Biochemist: The target is the exodeoxyribonuclease 7 small subunit from Gemmatimonadota: MSLEGRLRRLEEIVGQLETQDLELDRALAIFEEGVVHVREAERALAAAELRVEELLGDGDTLSTRPLGVGEE

The starting antibody Fv, with its heavy chain (HC) and light chain (LC) each numbered sequentially, is: VH: EVQLVESGGGLVQPGGSLRLSCAASGFTVEYHFIHWVRQAPGKGLEWVASIYPYSDLISYADSVKGRFTISADTSKNTAYLQMNSLRAEDTAVYYCARRLGPDGGGGPFNLPFAYWGQGTLVTVSS VL: DIQMTQSPSSLSASVGDRVTITCRASQSIYIYLAWYQQKPGKAPKLLIYSASNLESGVPSRFSGSRSGTDFTLTISSLQPEDFATYYCQQDFYVEQWTFGQGTKVEIK

A model of the two together, with the target as the first chain:
């Protein structure tokens, strides 16, 4: 699953958890699915950040700067 | 009580097929990740595949992609592993497993496999 | 891909000894490491989750710790029923689920 797909699914999960009709067992299961996508999104972002730093370093004399991910 | 029972193992020739079943009780399969993990004789543990039936979220180990298909029948509370194009290196005990969830005191970020079946043996030999 | 390396591959110890098993991750997995015990002919049993949290019903002689990418399972006073193979598993890269190769503990 792509990073975009995981983020889209996470947005859907947040919407589902905000409904007043959701049964507790279902809410817990959907939240637990969300944990998987958070972990895999973190992995994908970390891999992308490292790739950007490598490409900027390959350009010689270019400065490396962190992506805006994880601000806070 | 959470329980998982595997079945469907047996002796099969290379290139053959088997379908394993993981019958669950004490929880609803639809809302949980179910994992298959295998162990070749005298060897370590290898994750094979996972399914989350509610969202049909499926993943496979590279060693089995294109040959194995994980599925679930929520009306029977059962997960399946369809194994095709079997090879000698697929010989193993196959376990199904489920994560430590809130019902077992697990937090939302703790994903290890707390519940395991007793396994079913698949032997692939000529 | 992430690799989990256990050491030693096997060890022998006497009842009452302190036993230490190490698992090293090839890259950061934060605290997301589990330890399992497997006795011959049985399914694995979860002992430790999130590096240091003891599963319910596991004796307090078992403990886990972390230093960076190095994780340790300790049995403070080895008992005869602790004869088993121990596996670590990372649960940070969850669509890659990686186990260590195992450590066999033999009682002298």
């Amino acid at each position: 699953m792509s990073l975009e797909g995981r983020l889209r699914r996470l947005e859907e999960i947040v919407g589902q958890l905000e409904t007043q009709d959701l049964e507790l067992d279902r809410a817990l299961a959907i939240f637990e699915e969300g944990v998987v996508h958070v972990r895999e999104a973190e992995r994908a972002l970390a891999a992308a950040e490292l790739r950007v730093e490598e490409l900027l370093g390959d350009g010689d004399t270019l400065s490396t700067r962190p992506l805006g991910v994880g601000e806070e | 009580e959470v329980q998982l029972v595997e079945s469907g193992g047996g002796l099969v020739q290379p290139g053959g097929s088997l379908r394993l079943s993981c019958a669950a009780s004490g929880f609803t399969v639809e809302y949980h990740f179910i994992h298959w993990v295998r162990q070749a004789p005298g060897k370590g543990l290898e994750w094979v595949a996972s399914i989350y039936p509610y969202s049909d979220l499926i993943s496979y180990a590279d060693s089995v992609k294109g040959r194995f298909t994980i599925s679930a029948d929520t009306s029977k509370n059962t997960a399946y592993l369809q194994m095709n194009s079997l090879r000698a290196e697929d010989t193993a005990v196959y376990y199904c497993a489920r994560r430590l969830g809130p019902d077992g005191g697990g937090g939302p970020f703790n994903l290890p496999f707390a519940y395991w079946g007793q396994g079913t043996l698949v032997t692939v030999s000529s | 891909d992430i690799q989990m390396t256990q050491s030693p591959s096997s060890l022998s110890a006497s009842v009452g000894d302190r036993v230490t098993i190490t698992c090293r991750a090839s890259q950061s997995i934060y605290i997301y490491l589990a330890w399992y015990q497997q006795k011959p002919g049985k399914a694995p049993k979860l002992l430790i989750y999130s590096a240091s949290n003891l599963e319910s019903g596991v004796p307090s002689r078992f403990s886990g710790s972390r230093s960076g990418t190095d994780f340790t399972l300790t049995i403070s006073s080895l008992q005869p029923e602790d004869f088993a193979t121990y596996y670590c598993q990372q649960d940070f890269y969850v669509e890659q689920w990686t186990f260590g190769q195992g450590t066999k503990v033999e009682i002298k």

Structural biologist: All the structures and binding outcomes here are computational predictions, and none has been measured.

Biochemist: Should HC Y31L go into the affinity-maturation round?

Structural biologist: Optional; predicted binding seems unaffected, so the starting design remains our template. Leucine keeps tyrosine's packing against target R26 and A29 and adds D25, while HC E30 gains a salt bridge to target R26. The aromatic ring appears dispensable here.

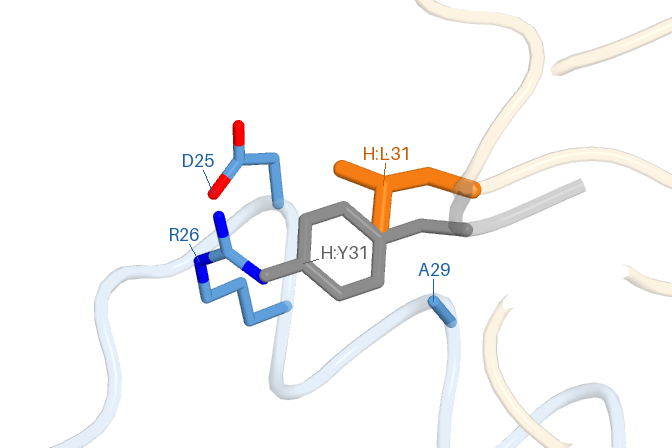
HC Y31L, with the old side chain in gray, the new one in orange and target D25, R26 and A29 in blue. These views use one predicted model apiece and draw its polar contacts as dashes; the text goes by what most predictions agree on, which may be fewer bonds.

Biochemist: Is the candidate with LC Y32L and Y93R an upgrade or a downgrade?

Structural biologist: A predicted downgrade. The tyrosines lie against target R39 and R43, respectively, and the new complex cannot be modelled reliably. An arginine beside target R43 may be repelled, but the two substitutions cannot be judged separately.

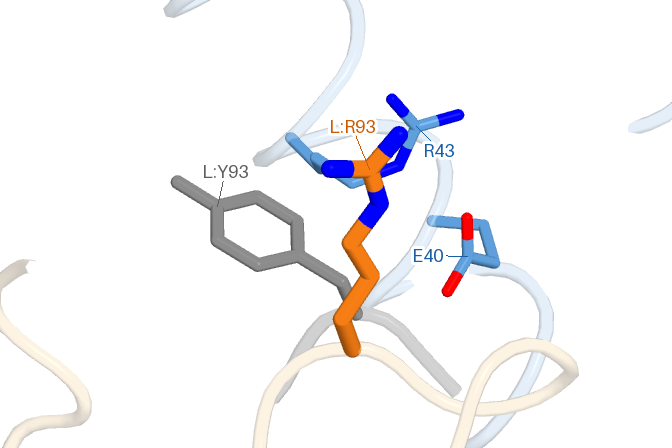
LC Y93R with target E40 and R43.

Biochemist: Give me a call on HC Y31D with Y54E: keep, cut, or indifferent?

Structural biologist: Cut; predicted binding worsens. HC Y31 covers target R26 and A29, while HC Y54 hydrogen-bonds to target R26 and touches I30. Where the acids would sit is uncertain. They might suit an arginine, but probably replace the rings' nonpolar packing poorly.

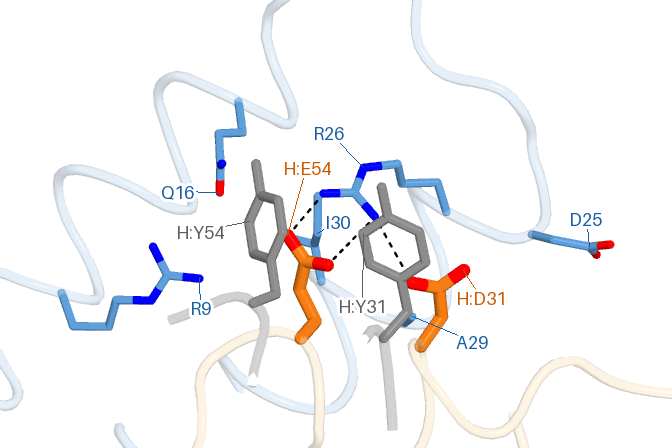
HC Y31D and Y54E with target residues including R26, A29 and I30.

Biochemist: Should LC Y93N go forward?

Structural biologist: Yes; it seems to boost predicted binding, and it joins the template. Asparagine keeps the packing against target R43 and adds a hydrogen bond, suggesting that a neutral polar group suits this arginine. Elsewhere, HC L57 gains contact with target E33, while HC F109 loses its packing against target V35 and its backbone hydrogen bond to R39.

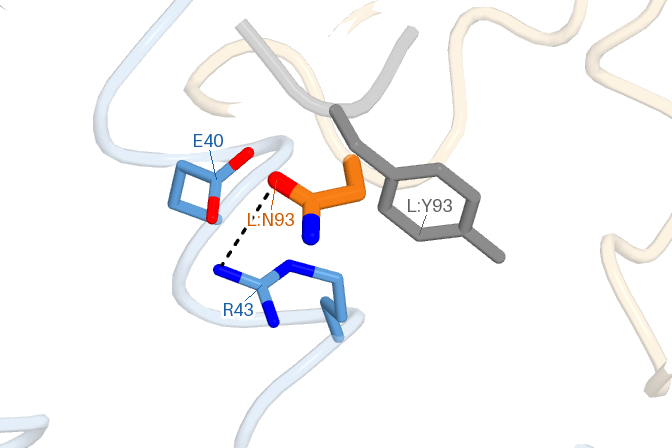
LC Y93N with target E40 and R43.

Biochemist: Is HC F109L an upgrade or a downgrade?

Structural biologist: A downgrade, by prediction. Phenylalanine and leucine both merely graze target R39, so the contacts do not explain the loss.

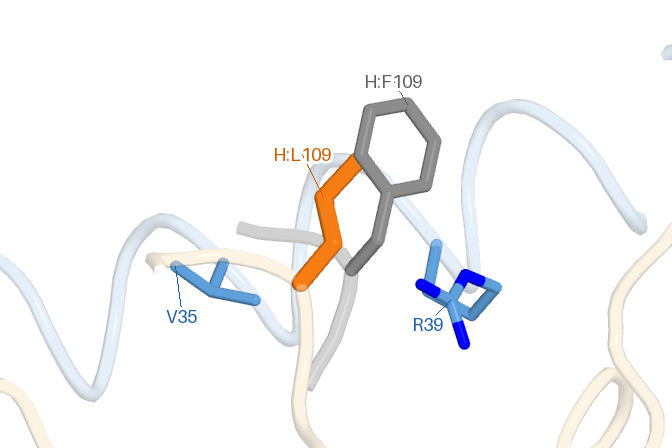
HC F109L with target V35 and R39.

Biochemist: What is your call on HC F33L?

Structural biologist: Cut; predicted binding worsens sharply. Phenylalanine rests against target E32 and V36, and the leucine candidate has no dependable bound arrangement. In this template, the ring may be needed to seat the antibody on the helix.

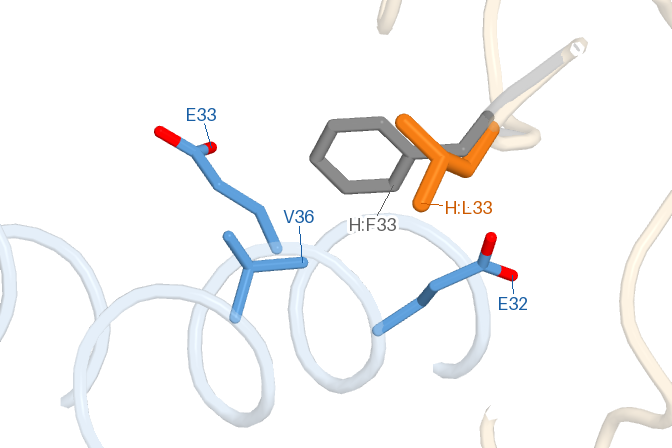
HC F33L with target E32, E33 and V36.

Biochemist: Should HC F33L and F109L go forward together?

Structural biologist: No; the pair seems to undermine predicted binding. It removes one ring lying on target E32 and V36 and another brushing R39, and the resulting geometry is uncertain. Each substitution is unfavorable alone in this template, and combining them does not restore its performance.

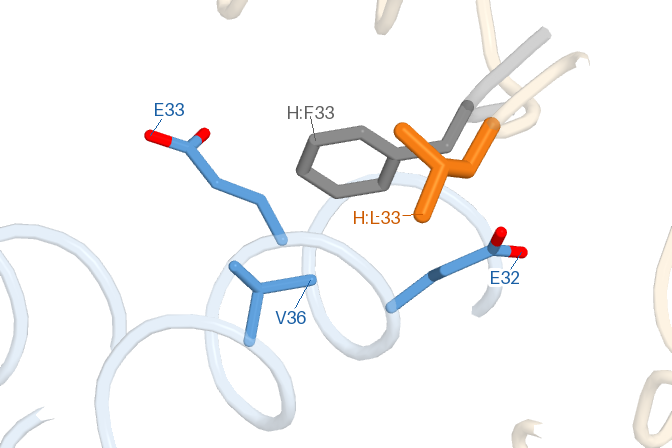
HC F33L in the paired candidate, with target E32, E33 and V36.

Biochemist: Is HC Y52L with D103L an upgrade or a downgrade?

Structural biologist: A predicted upgrade, and both enter the template. HC Y52 contacts target A29 and E33 and hydrogen-bonds to the A29 backbone; leucine instead lies against E32 and E33. HC D103 has no stable partner, whereas its leucine reaches target L28, which HC P102 releases. HC Y54 also gains packing against target R26, and HC F109 against target V35. The leucine-to-leucine contact plausibly buries nonpolar surface, but neither substitution can take sole credit.

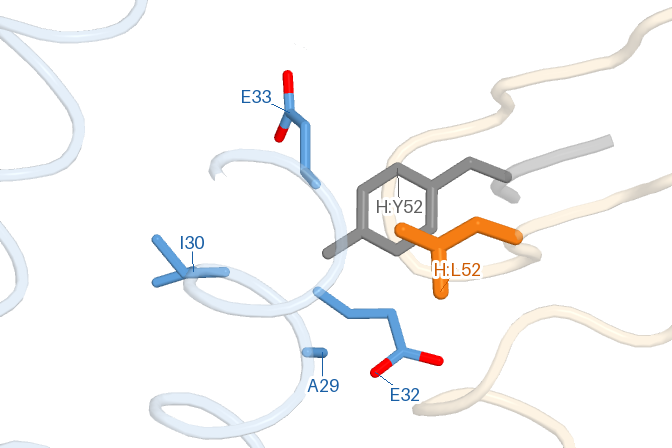
HC Y52L with target A29, I30, E32 and E33.

Biochemist: HC F33L with LC I31S: keep, cut, or indifferent?

Structural biologist: Indifferent; predicted binding is flat, and the template stands. HC L33 loses target V36 but keeps E32, adding a backbone hydrogen bond to it. LC S31 loses isoleucine's faint contact with target G70. Among other shifts, HC L57 picks up target V36, which may explain why losing the ring is now tolerated.

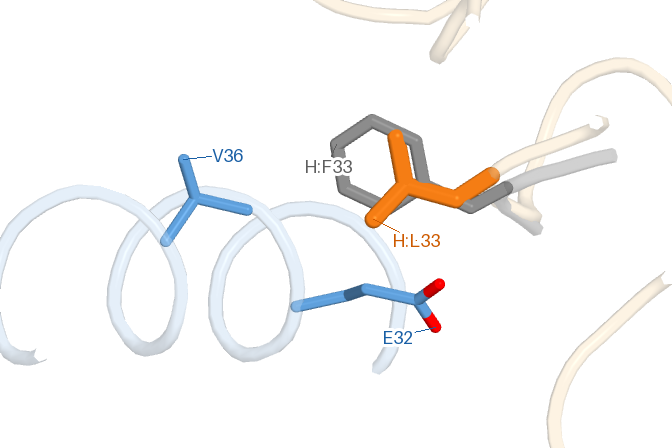
HC F33L with target E32 and V36.

Biochemist: Should HC R99T with LC Y30L go into the maturation round?

Structural biologist: No; they seem to weaken predicted binding. HC R99 packs against target E32 and forms a salt bridge with it, whereas threonine offers only a hydrogen bond. LC Y30 contacts target A46 and E71, while leucine just skims E42. Either loss could matter.

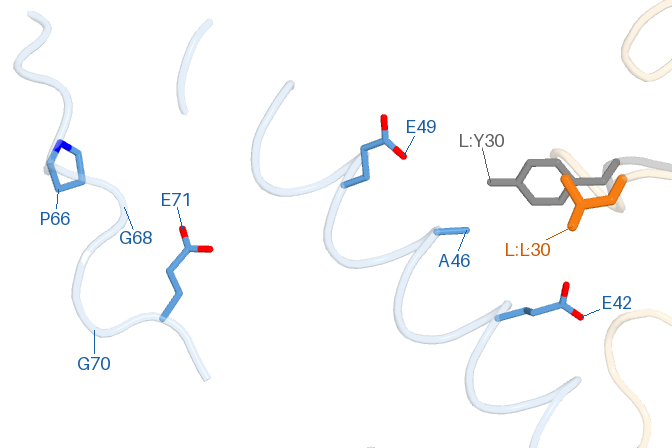
LC Y30L with target residues including E42, A46 and E71.

Biochemist: Is HC L103V an upgrade or a downgrade?

Structural biologist: A computed downgrade. Leucine reaches target L28, but the shorter valine finds no lasting contact, and hydrogen bonds gained elsewhere do not make up the difference. This position seems to need reach as well as hydrophobicity.

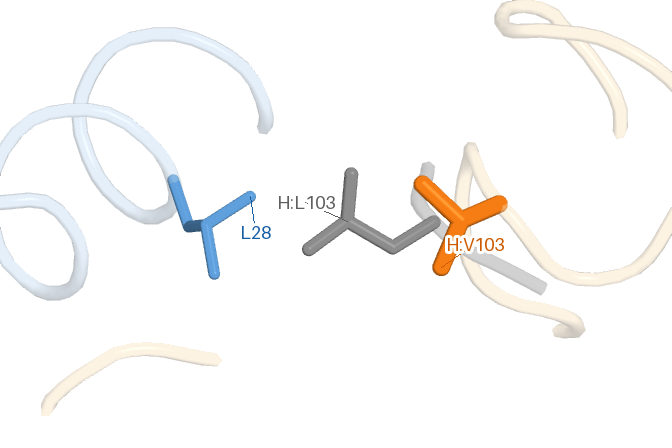
HC L103V with target L28.

Biochemist: Give me a call on HC R99N.

Structural biologist: Cut; predicted binding worsens. Like threonine, asparagine replaces the salt bridge and packing at target E32 with a hydrogen bond. This time the substitution stands alone, suggesting that the glutamate prefers a long, positively charged partner.

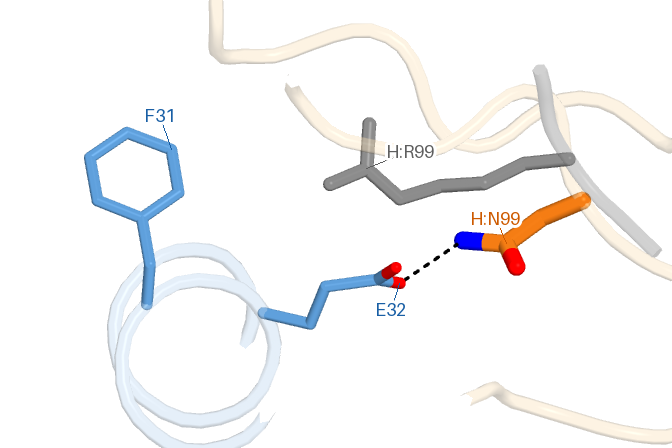
HC R99N with target F31 and E32.

Biochemist: Should HC F33L, G104D and G107D go forward with LC I31S?

Structural biologist: Yes; they seem to boost predicted binding, and all four join the template. HC L33 again trades target V36 for a backbone hydrogen bond to E32, with HC L57 covering the valine. LC S31 has no steady partner. Those two substitutions are neutral together on the same template, which points to the added aspartate pair. Neither the glycines nor the aspartates hold a target contact, so the interface does not explain the gain; altered loop flexibility is one possibility.

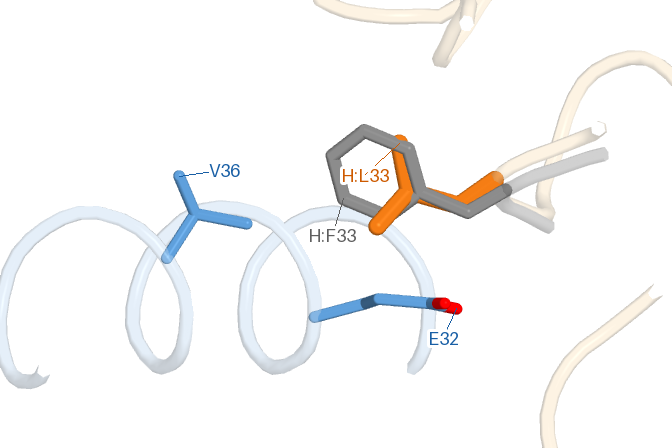
HC F33L in the four-substitution candidate, with target E32 and V36.

Biochemist: Is LC Y30L with E95Y an upgrade or a downgrade?

Structural biologist: A predicted downgrade. LC position 30 makes only glancing contacts either way. LC E95 forms a salt bridge with target R6, though it sits near the like-charged E40; tyrosine leaves both for target V36. Losing the bridge may outweigh any relief from repulsion, but that substitution is not isolated.

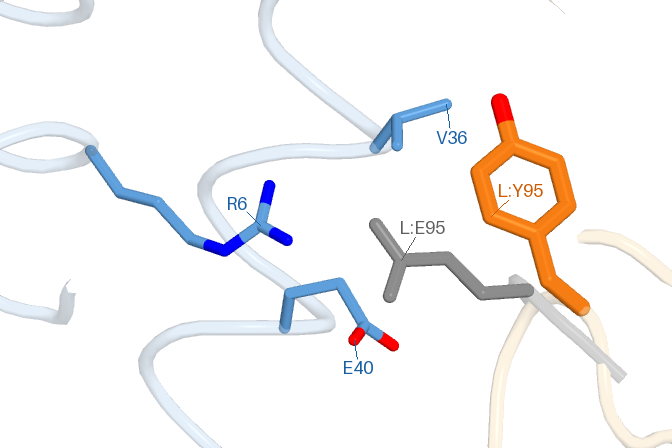
LC E95Y with target R6, V36 and E40.

Biochemist: HC S55N with LC Y32T: keep, cut, or indifferent?

Structural biologist: Cut; predicted binding is far worse. HC N55 keeps serine's hydrogen bond to target E33 but loses its packing. LC Y32 lies against target R39 and hydrogen-bonds to E42, whereas threonine touches only V69. Leaving the helix may be costly despite new contacts between LC Y30 and target T64, though either substitution could be responsible.

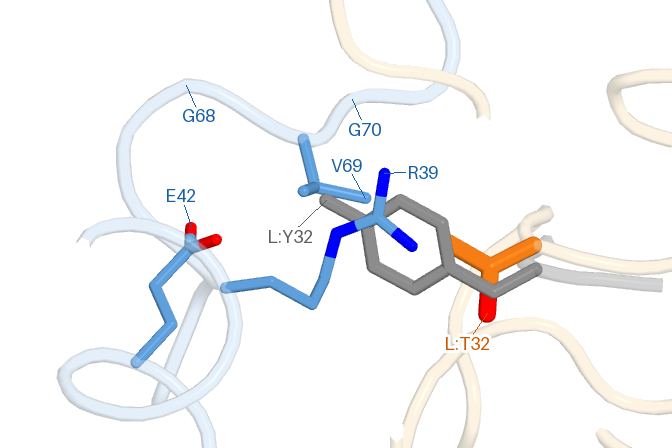
LC Y32T with target residues including R39, E42 and V69.

Biochemist: Should HC L52R and L57V go forward?

Structural biologist: No; they seem to undermine predicted binding severely. Both leucines touch target E33, and HC L57 also covers target V36. The candidate gives no trustworthy complex. Arginine might seem suited to a glutamate, but it may fit this packed site poorly, and valine may be too short.

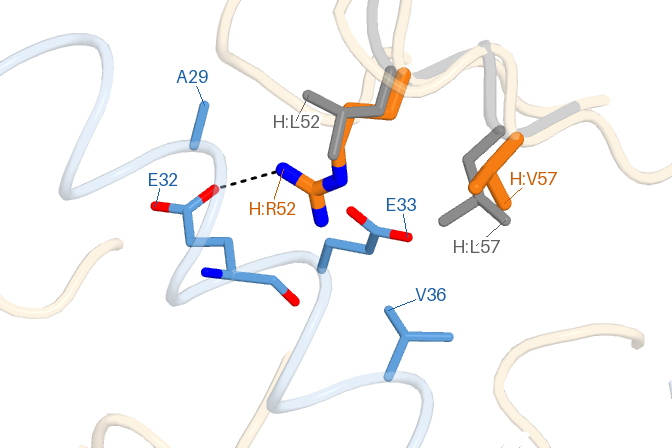
HC L52R and L57V with target A29, E32, E33 and V36.

Biochemist: Is LC Y32L with F92Y an upgrade or a downgrade?

Structural biologist: A predicted upgrade, and both enter the template. LC L32 keeps target R39, loses the hydrogen bond to E42 and gains P66. LC Y92 keeps target R43 and exchanges R39 for P66. HC L111 also gains target R39 as LC V94 loses it. Packing around the proline may be the benefit, though the substitutions' shares are unknown. LC Y32L also appears in an unfavorable pair, so its context seems to matter.

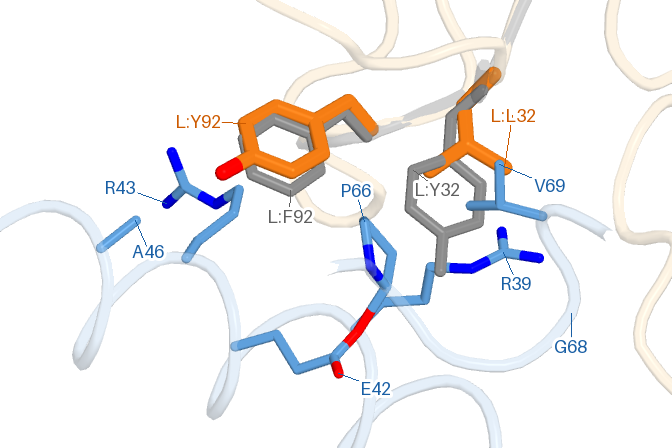
LC F92Y and Y32L with target residues including R39, E42, R43 and P66.

Biochemist: What is your call on LC Y92R?

Structural biologist: Indifferent; predicted binding is flat, so the template keeps tyrosine. Its packing against target R43 and P66 gives way to light touches along the helix from R39 to A46. New contacts from LC V94 to target R39 and LC E95 to target V36 may compensate.

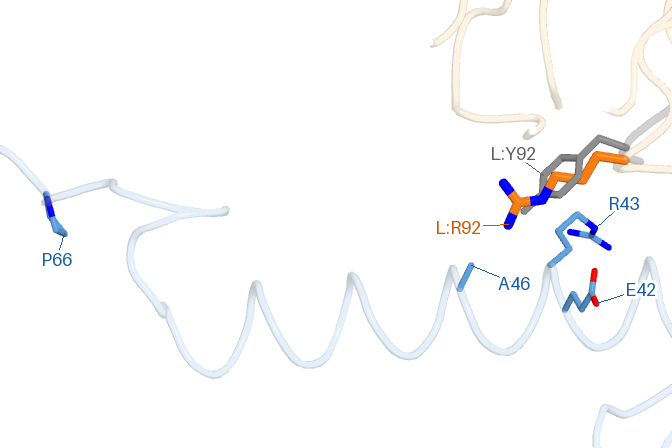
LC Y92R with target E42, R43, A46 and P66.

Biochemist: Which candidate is best overall?

Structural biologist: The one carrying HC F33L, Y52L, D103L, G104D and G107D with LC I31S, Y32L, F92Y and Y93N. It is predicted to bind far better than the starting design, and its interface is modelled with confidence.

Its sequence is: VH: EVQLVESGGGLVQPGGSLRLSCAASGFTVEYHLIHWVRQAPGKGLEWVASILPYSDLISYADSVKGRFTISADTSKNTAYLQMNSLRAEDTAVYYCARRLGPLDGGDPFNLPFAYWGQGTLVTVSS VL: DIQMTQSPSSLSASVGDRVTITCRASQSIYSLLAWYQQKPGKAPKLLIYSASNLESGVPSRFSGSRSGTDFTLTISSLQPEDFATYYCQQDYNVEQWTFGQGTKVEIK

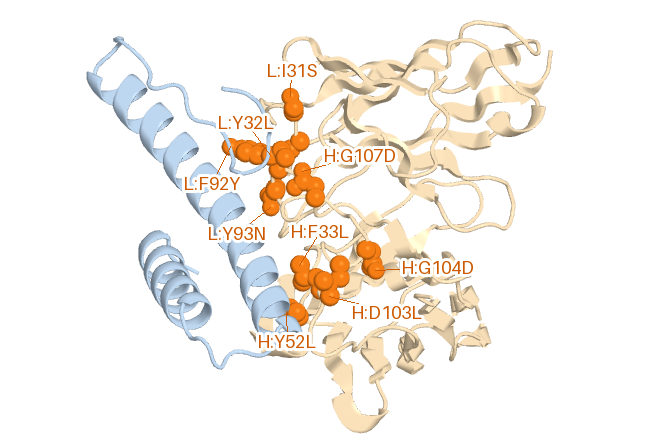
The final complex, with the target in pale blue, the binder in pale orange and side chains that differ from the start as orange spheres.

Biochemist: What does this target want from a binder?

Structural biologist: The predictions favor nonpolar packing along its helical surface: HC L103 on target L24 and L28, HC L52 and L57 across target A29, E33 and V36, and HC F109 on target F31 and V35. They also favor complementary charges, most clearly HC R99 at target E32 and probably LC E95 at target R6. Neutral asparagine at LC 93 suits target R43, while LC L32 and Y92 link target R39 and R43 to the loop at P66.

There is latitude for leucine at HC 31 and arginine at LC 92, but leucine at HC 33 is tolerated only in models where HC L57 covers target V36. The predictions disfavor shortening HC L103, neutralizing HC R99 or replacing HC F109 with leucine. From paired substitutions, and so less certainly, they also argue against acids at HC 31 and 54, arginine at HC 52 or LC 93, leucine at LC 30, and threonine at LC 32.